The target is a bacterial thioredoxin, a small protein that reduces disulfide bonds. The site on it consists mostly of loops, and the binder is a nanobody.

Target sequence: MIKHTTNLNEFNELIKEGTVLVDFFASWCGPCKMIGPVLEEIDANKETTASIVKVDVDQAREIAMQYRIQVIPTLILFKNGSAVKKESGFMNKSRLLDFIEK

Starting nanobody: EVQLVESGGGLVQAGGSLRLSCAASGRTSRIYEMGWFRQAPGKERTFVARIRLSGDSTYYADSVKGRFTISRDNAKNTVYLQMNSLKPEDTAIYYCAALEDLQGLSMRVYWGQGTQVTVSS

Predicted structure:
């Protein structure tokens, strides 16, 4: 199940353990709307064991500022609380799975 | 590389009107959409209104529909927020935002410094 958060403390708990993919987006951003359905397909079909978290940068200003998000969508992969990969822009399903797994 | 400067805020009595302006400068040719957000004390920043600069599409938060109007002057690279029938609940810092299209794959977000609107009863 894809989780949404706007609270920094909740965010820190969500990324603390395991593999977590975070999608930084805005509701009025066209490319962000294109990646959302791809993430939902991956989650619904259980194509990864990673947890998926979405952060609306307009509502979650504290989180967005901490990670200095200036371009959206931005995806950050966390492993046990540490950011290990960061990439911006739309990615199709194959590219997203590669981002998560490789 | 894009700067947004808000103006027009101030103190107004309930029922009154204010007009906010947001002037964009710098490399504005790729700005796709501009809008207004507001942040009341102790609350999250929330959407107010937005306008797409390549058409006449406007969108409003339910709480301001019928009272606020967003408009633009492309010659001046400026958007306006006409705020009528103001209520104390409209008290907030109002921020201008803009989205720059990065070749259809991503967007860069720009924010202004904010302008204070205070509505007294």
């Amino acid at each position: 199940m894809i989780k949404h958060t706007t609270n920094l403390n909740e965010f820190n708990e969500l990324i603390k353990e395991g593999t977590v993919l975070v999608d930084f987006f805005a509701s009025w951003c066209g490319p962000c709307k294109m990646i959302g359905p791809v993430l939902e397909e991956i989650d619904a079909n259980k194509e990864t064991t990673a947890s998926i978290v979405k952060v609306d940068v307009d509502q979650a200003r504290e989180i967005a500022m901490q990670y200095r998000i200036q371009v959206i969508p931005t995806l950050i992969l966390f492993k046990n609380g540490s950011a290990v990969k960061k990439e911006s822009g739309f990615m199709n399903k194959s590219r997203l799975l590669d981002f998560i797994e490789k | 590389e894009v700067q947004l400067v808000e103006s027009g805020g101030g103190l107004v009595q309930a029922g009154g009107s204010l007009r906010l302006s947001c002037a964009a400068s710098g490399r504005t040719s790729r700005i796709y959409e501009m809008g207004w957000f507001r942040q009341a004390p102790g609350k999250e920043r929330t959407f107010v209104a937005r306008i797409r600069l390549s058409g006449d599409s406007t969108y409003y938060a339910d709480s301001v529909k019928g009272r606020f109007t967003i408009s633009r002057d492309n010659a001046k690279n400026t958007v306006y927020l006409q705020m009528n029938s103001l209520k104390p609940e409209d008290t907030a810092i109002y921020y201008c935002a803009a989205l720059e299209d990065l070749q259809g794959l991503s967007m860069r977000v720009y924010w202004g410094q904010g302008t204070q609107v205070t509505v007294s009863s």

Residues are numbered sequentially along each chain, not by an antibody scheme. The target offers a hydrophobic patch (Trp28, Cys29, Pro31, Val71, Ile72, Pro73), accessible backbone at Gln70, Ile72 and Phe90, and a polar flank (Asp58, Gln59, Arg61). The nanobody's CDR3 loop covers the patch, while its framework meets the flank. All structures and outcomes here are computed predictions, so experiments might show otherwise.

## Variant 1: Leu105→Val

The binder's Leu105, in CDR3, shares a backbone hydrogen bond with target Phe90. Modelled with the target, the Leu105→Val variant seems to bind about as well as the start and is not kept. Valine preserves the bond, which needs no side-chain atoms.

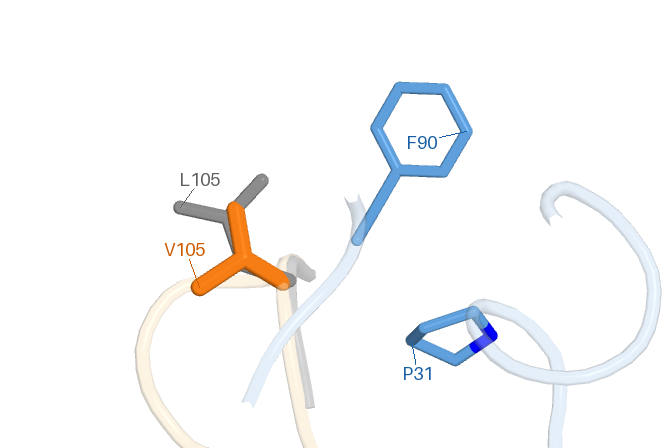
Leu105→Val beside target Pro31 and Phe90, with the old side chain gray, the new one orange and target residues blue. Here and below, any dashes link polar atoms that lie close in one sampled model; the description keeps to bonds found in a majority of the models.

## Variant 2: Leu105→Tyr and Ser106→Asn

Leu105 changes along with neighboring Ser106, which lightly brushes target Pro31, Val71, Ile72, Pro73 and Gly89. The predicted effect on binding is strongly unfavorable. No reliable complex emerges; either larger side chain may crowd a loop lying close to the target.

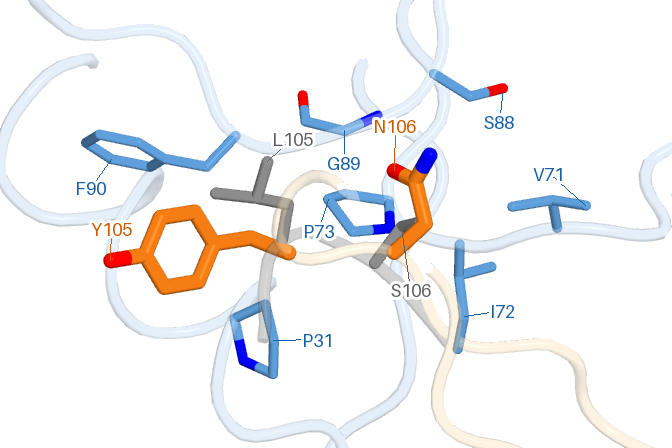
Leu105→Tyr and Ser106→Asn near target Pro31, Val71, Pro73 and Phe90.

## Variant 3: Arg50→Lys and Leu99→Ile

Binder Arg50 (CDR2) and Leu99 (CDR3) both rest on target Trp28, and Arg50 lies near the target's likewise positive Lys33. In this model, the swaps appear to leave binding essentially unchanged, and neither is kept. Lys50 loses contact and Ile99 only grazes Trp28, but gains elsewhere, including a salt bridge from binder Arg45 to target Asp58, may compensate.

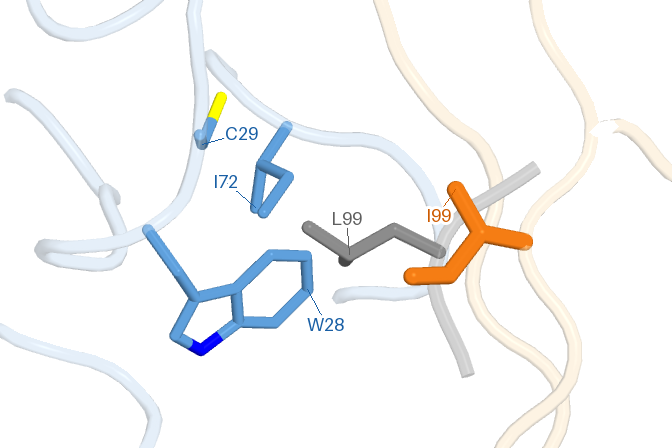
Leu99→Ile with target Trp28, Cys29 and Ile72.

## Variant 4: Arg30→Ile and Met107→Ile

Arg30, in CDR1, has no lasting target contact. Met107, in CDR3, lies against target Cys29 and Pro31 and makes a backbone hydrogen bond with Ile72. The modelled variant is seemingly a stronger binder and becomes the best design so far. Ile107 keeps those contacts, and binder Val109 now reaches target Trp28, although a few contacts elsewhere lapse. The less flexible isoleucine plausibly suits the hydrophobic patch, but the two swaps cannot be separated.

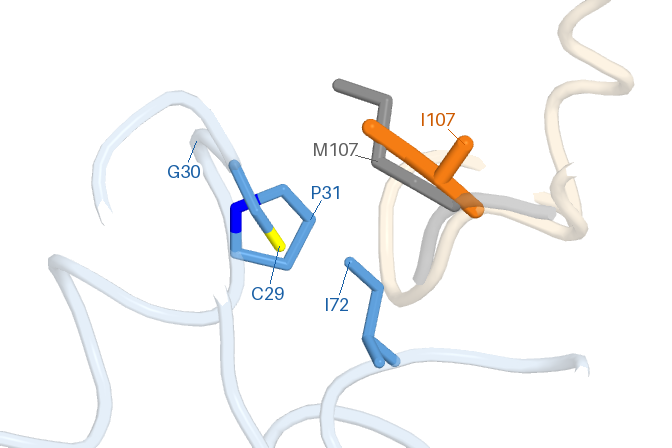
Met107→Ile beside target Cys29, Gly30, Pro31 and Ile72.

## Variant 5: Gly104→Glu and Ser106→Val

In CDR3, Gly104 skims target Pro31, and Ser106 sits just against the patch. The pair is computed to be highly unfavorable for binding. The binder cannot be placed with confidence, perhaps because the loop needs glycine's flexibility or lacks room for a branched valine.

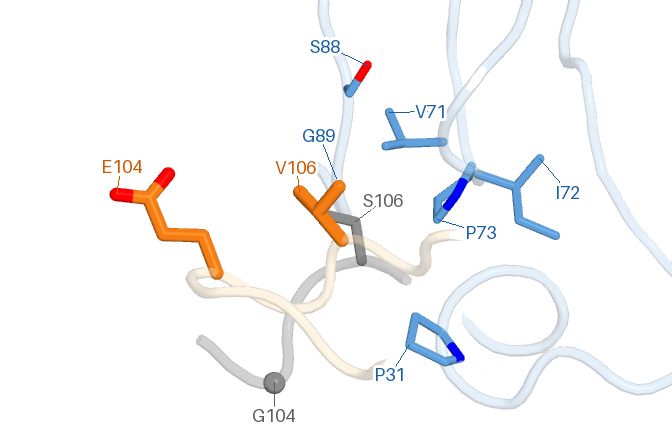
Gly104→Glu and Ser106→Val near target Pro31, Val71, Ile72 and Pro73.

## Variant 6: Asp56→Pro and Ser57→Ile

Neither of these CDR2 residues consistently touches the target. In this model, replacing them appears to improve binding, and both swaps carry forward. The new residues also stay off the target, while framework Arg45 gains a backbone hydrogen bond with target Asp58. Proline might stiffen CDR2, but no direct contact explains the gain.

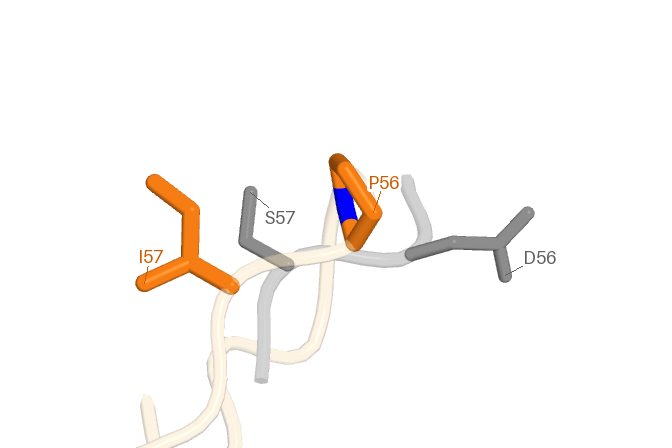
Asp56→Pro and Ser57→Ile, with no target residue close enough to draw.

## Variant 7: Gly104→Gln and Ile107→Gln

Binder Gly104 lies at the edge of target Pro31, while Ile107 covers Cys29 and Pro31. The modelled double-glutamine variant is seemingly a far weaker binder than the best design so far. It yields no dependable structure. Burying a polar amide against the hydrophobic patch is probably costly, and losing glycine may add to that.

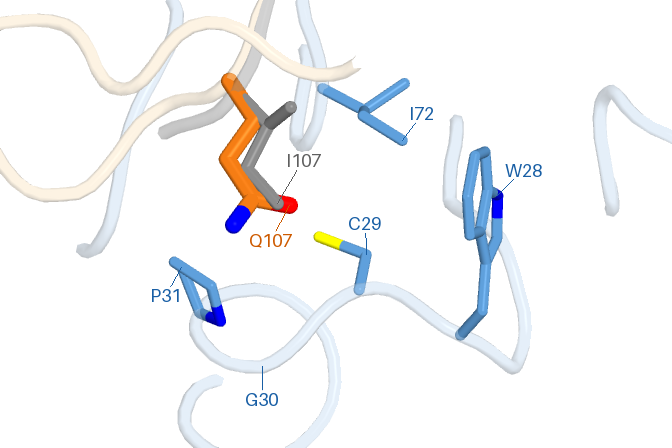
Ile107→Gln with target Trp28, Cys29, Pro31 and Ile72.

## Variant 8: Tyr32→Asp

Tyr32, in CDR1, makes no persistent contact with the target. The swap's predicted effect on binding is favorable, and it joins the best design so far. Asp32 makes no steady contact either, so although the gain belongs to this single swap, the contacts do not account for it.

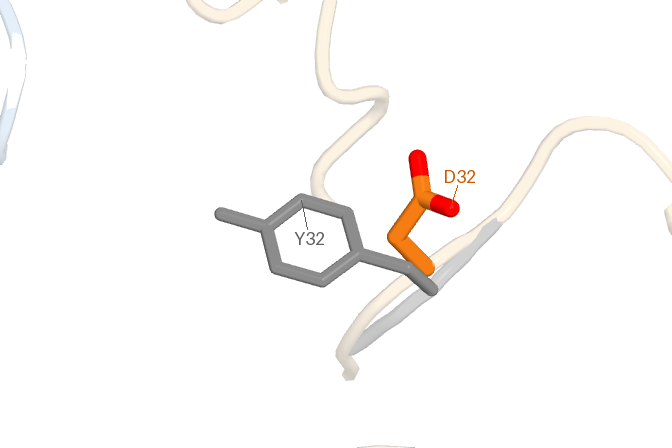
Tyr32→Asp, with no target residue within drawing range.

## Variant 9: Ser106→Gln and Ile107→Val

Binder Ser106 brushes the patch, and Ile107 by now touches target Trp28 as well as Cys29 and Pro31. In this model, the swaps appear to leave the nanobody much worse at binding. Its placement is uncertain, but glutamine may be too long for position 106 and valine too short for 107.

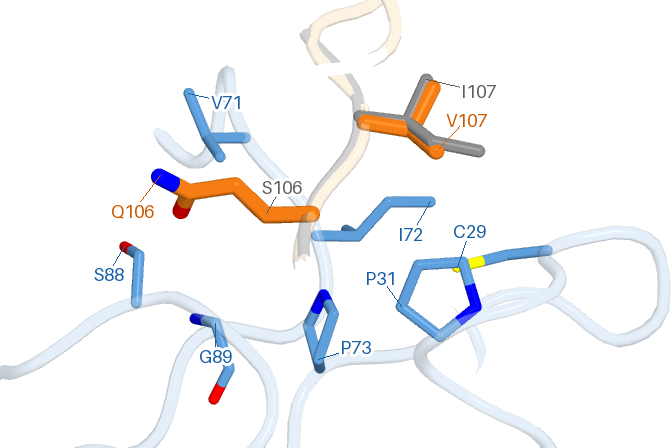
Ser106→Gln and Ile107→Val near target Cys29, Pro31, Val71 and Ile72.

## Variant 10: Arg50→Gly and Ser106→Asp

Binder Arg50 now only grazes target Trp28, and Ser106 retains its light contacts. Modelled with the target, this variant seems a far weaker binder. No trustworthy arrangement is found. Aspartate would bring a charge into largely nonpolar surroundings, a likely penalty, and glycine could also loosen CDR2.

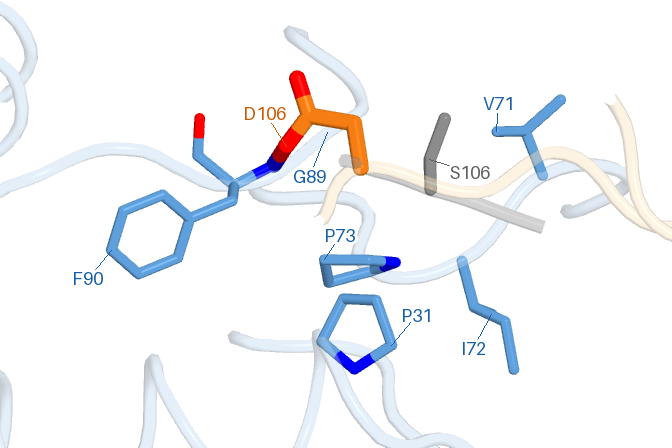
Ser106→Asp among target Pro31, Val71, Ile72, Pro73 and Gly89.

## Variant 11: Ser54→Arg and Ser106→Ala

Ser54, in CDR2, has no stable target contact, whereas Ser106 holds a hydroxyl close to the hydrophobic patch. The computed effect on binding is favorable, and both swaps are kept. Arg54 stays off the target, and Ala106 brushes the same residues as serine. A small nonpolar group may fit here without the cost of stripping water from a hydroxyl, though Arg54 could contribute.

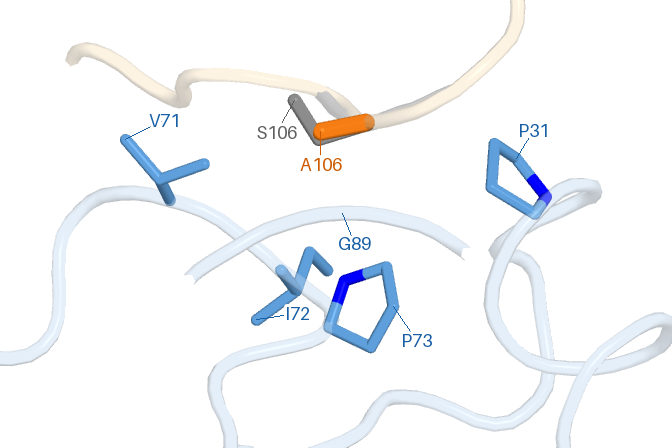
Ser106→Ala among target Pro31, Val71, Ile72, Pro73 and Gly89.

## Variant 12: Ile107→Asn and Arg108→Gly

In CDR3, Ile107 sits on target Trp28, Cys29 and Pro31, and Arg108 lies along Gln70 and Val71. In this model, the swaps appear to weaken binding severely. The new contacts cannot be read reliably, but a polar asparagine and a bare glycine probably sacrifice packing at adjacent positions.

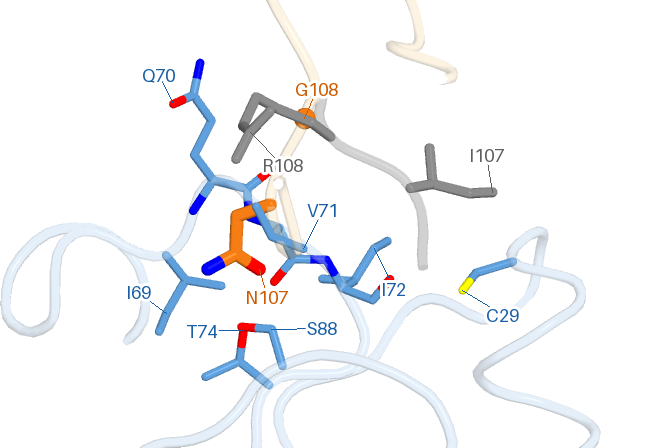
Ile107→Asn and Arg108→Gly, overlaid on the earlier design's pose, near target Cys29, Gln70, Val71 and Ile72.

## Variant 13: Leu53→Ile

Leu53, in CDR2, has no regular partner on the target. The modelled variant is seemingly no different as a binder and is set aside. Ile53 is equally uninvolved, consistent with a conservative swap outside the interface.

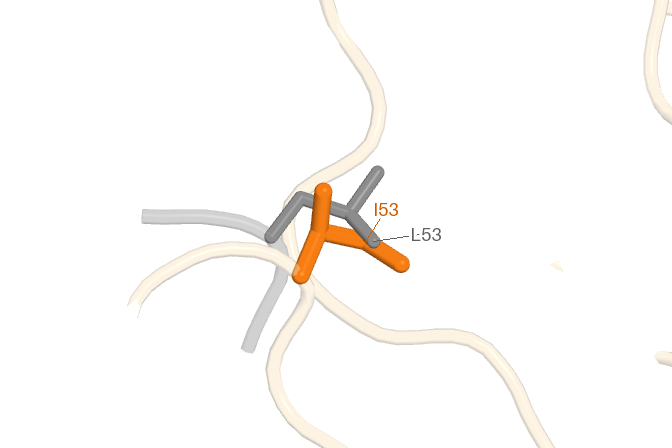
Leu53→Ile, with no target residue near enough to show.

## Variant 14: Leu102→Tyr

Leu102, in CDR3, leans on target Val71. The swap is predicted to be unfavorable for binding. Tyr102 hardly meets Val71, and a new hydrogen bond from binder Arg108 to target Gln70 apparently fails to compensate. The flat ring probably fits against valine less well than leucine does.

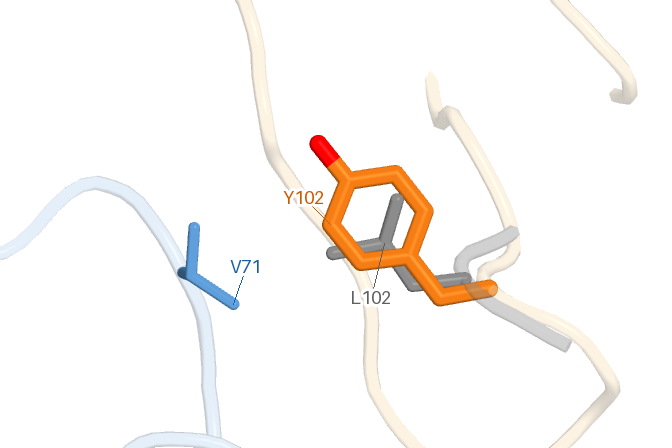
Leu102→Tyr beside target Val71.

## Variant 15: Leu99→Ile and Ala106→Thr

Binder Leu99 rests on target Trp28, and Ala106 just reaches the patch. In this model, the swaps appear to leave binding far worse. Ile99 still meets Trp28, while Thr106 presses on target Val71, Ile72, Ser88 and Gly89. Binder Leu102 loses its packing on Val71, and Val109 loses its backbone-to-backbone bond with Gln70. Since Leu99→Ile was tolerated in variant 3, threonine is the likelier cause, its bulk perhaps wedging the loop out of position.

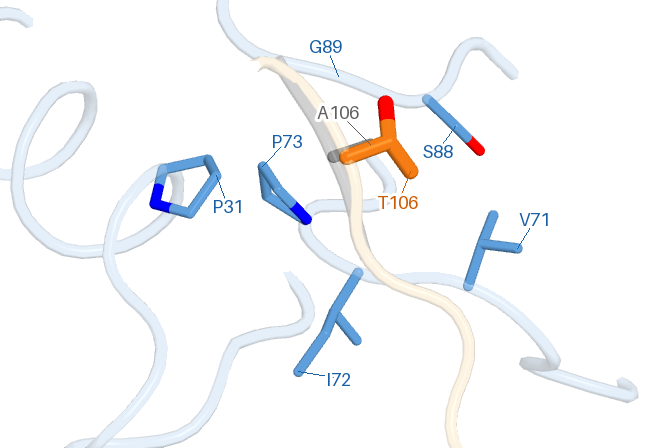
Ala106→Thr with target Pro31, Val71, Ile72, Ser88 and Gly89.

## Variant 16: Leu102→Ala and Ile107→Val

Binder Leu102 covers target Val71, and Ile107 spans Trp28, Cys29 and Pro31. Modelled with the target, the variant is seemingly a much weaker binder. Ala102 loses contact, and Val107 keeps only Pro31 and the backbone bond to Ile72. Shortening both side chains probably gives up too much hydrophobic contact.

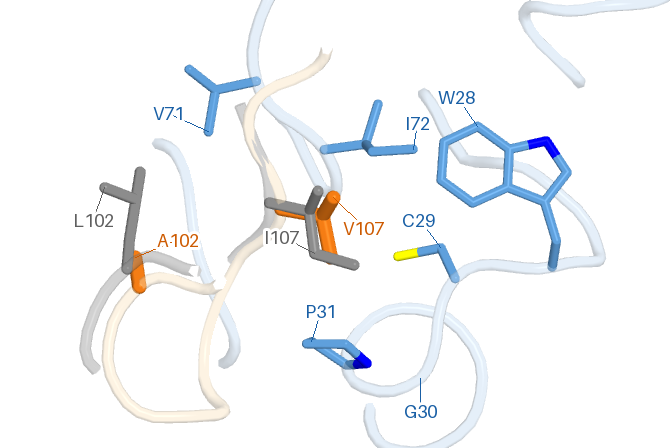
Leu102→Ala and Ile107→Val near target Trp28, Cys29, Pro31 and Val71.

## The best design and what the target favors

Variant 11 is the best overall and is predicted to bind far better than the start, with a confidently modelled interface. It carries Arg30→Ile, Tyr32→Asp, Ser54→Arg, Asp56→Pro, Ser57→Ile, Ser106→Ala and Met107→Ile.

Final sequence: EVQLVESGGGLVQAGGSLRLSCAASGRTSIIDEMGWFRQAPGKERTFVARIRLRGPITYYADSVKGRFTISRDNAKNTVYLQMNSLKPEDTAIYYCAALEDLQGLAIRVYWGQGTQVTVSS

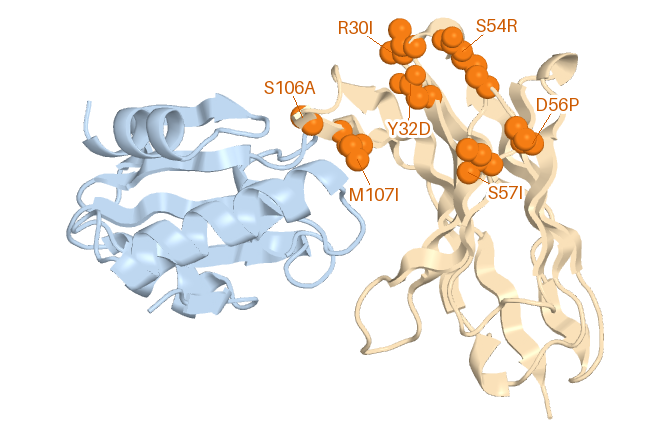
The final complex, with the target pale blue, the binder pale orange and side chains that differ from the start as orange spheres.

The predictions favor a CDR3 whose backbone at positions 105, 107 and 109 hydrogen-bonds to target Phe90, Ile72 and Gln70, respectively. Hydrophobic side chains surround these bonds: isoleucine at 107 on target Trp28, Cys29 and Pro31, leucine at 102 on Val71, and binder Phe37, Leu99 and Val109 on Trp28. Binder Arg108 lies along target Gln70 and Val71, while framework Gln39, Glu44 and Arg45 engage the polar flank. Swaps in CDR1 and CDR2 can also help without touching the target.

Position 106 appears to need a very small side chain, with alanine the favored choice. Every variant with something larger than serine there is predicted to bind far worse, although each includes a second swap. With the same caveat, the predictions argue against polar residues or the shorter valine at 107, alanine at 102, and replacing Gly104 or trimming Arg108 to glycine. Tyrosine at 102 is disfavored even on its own.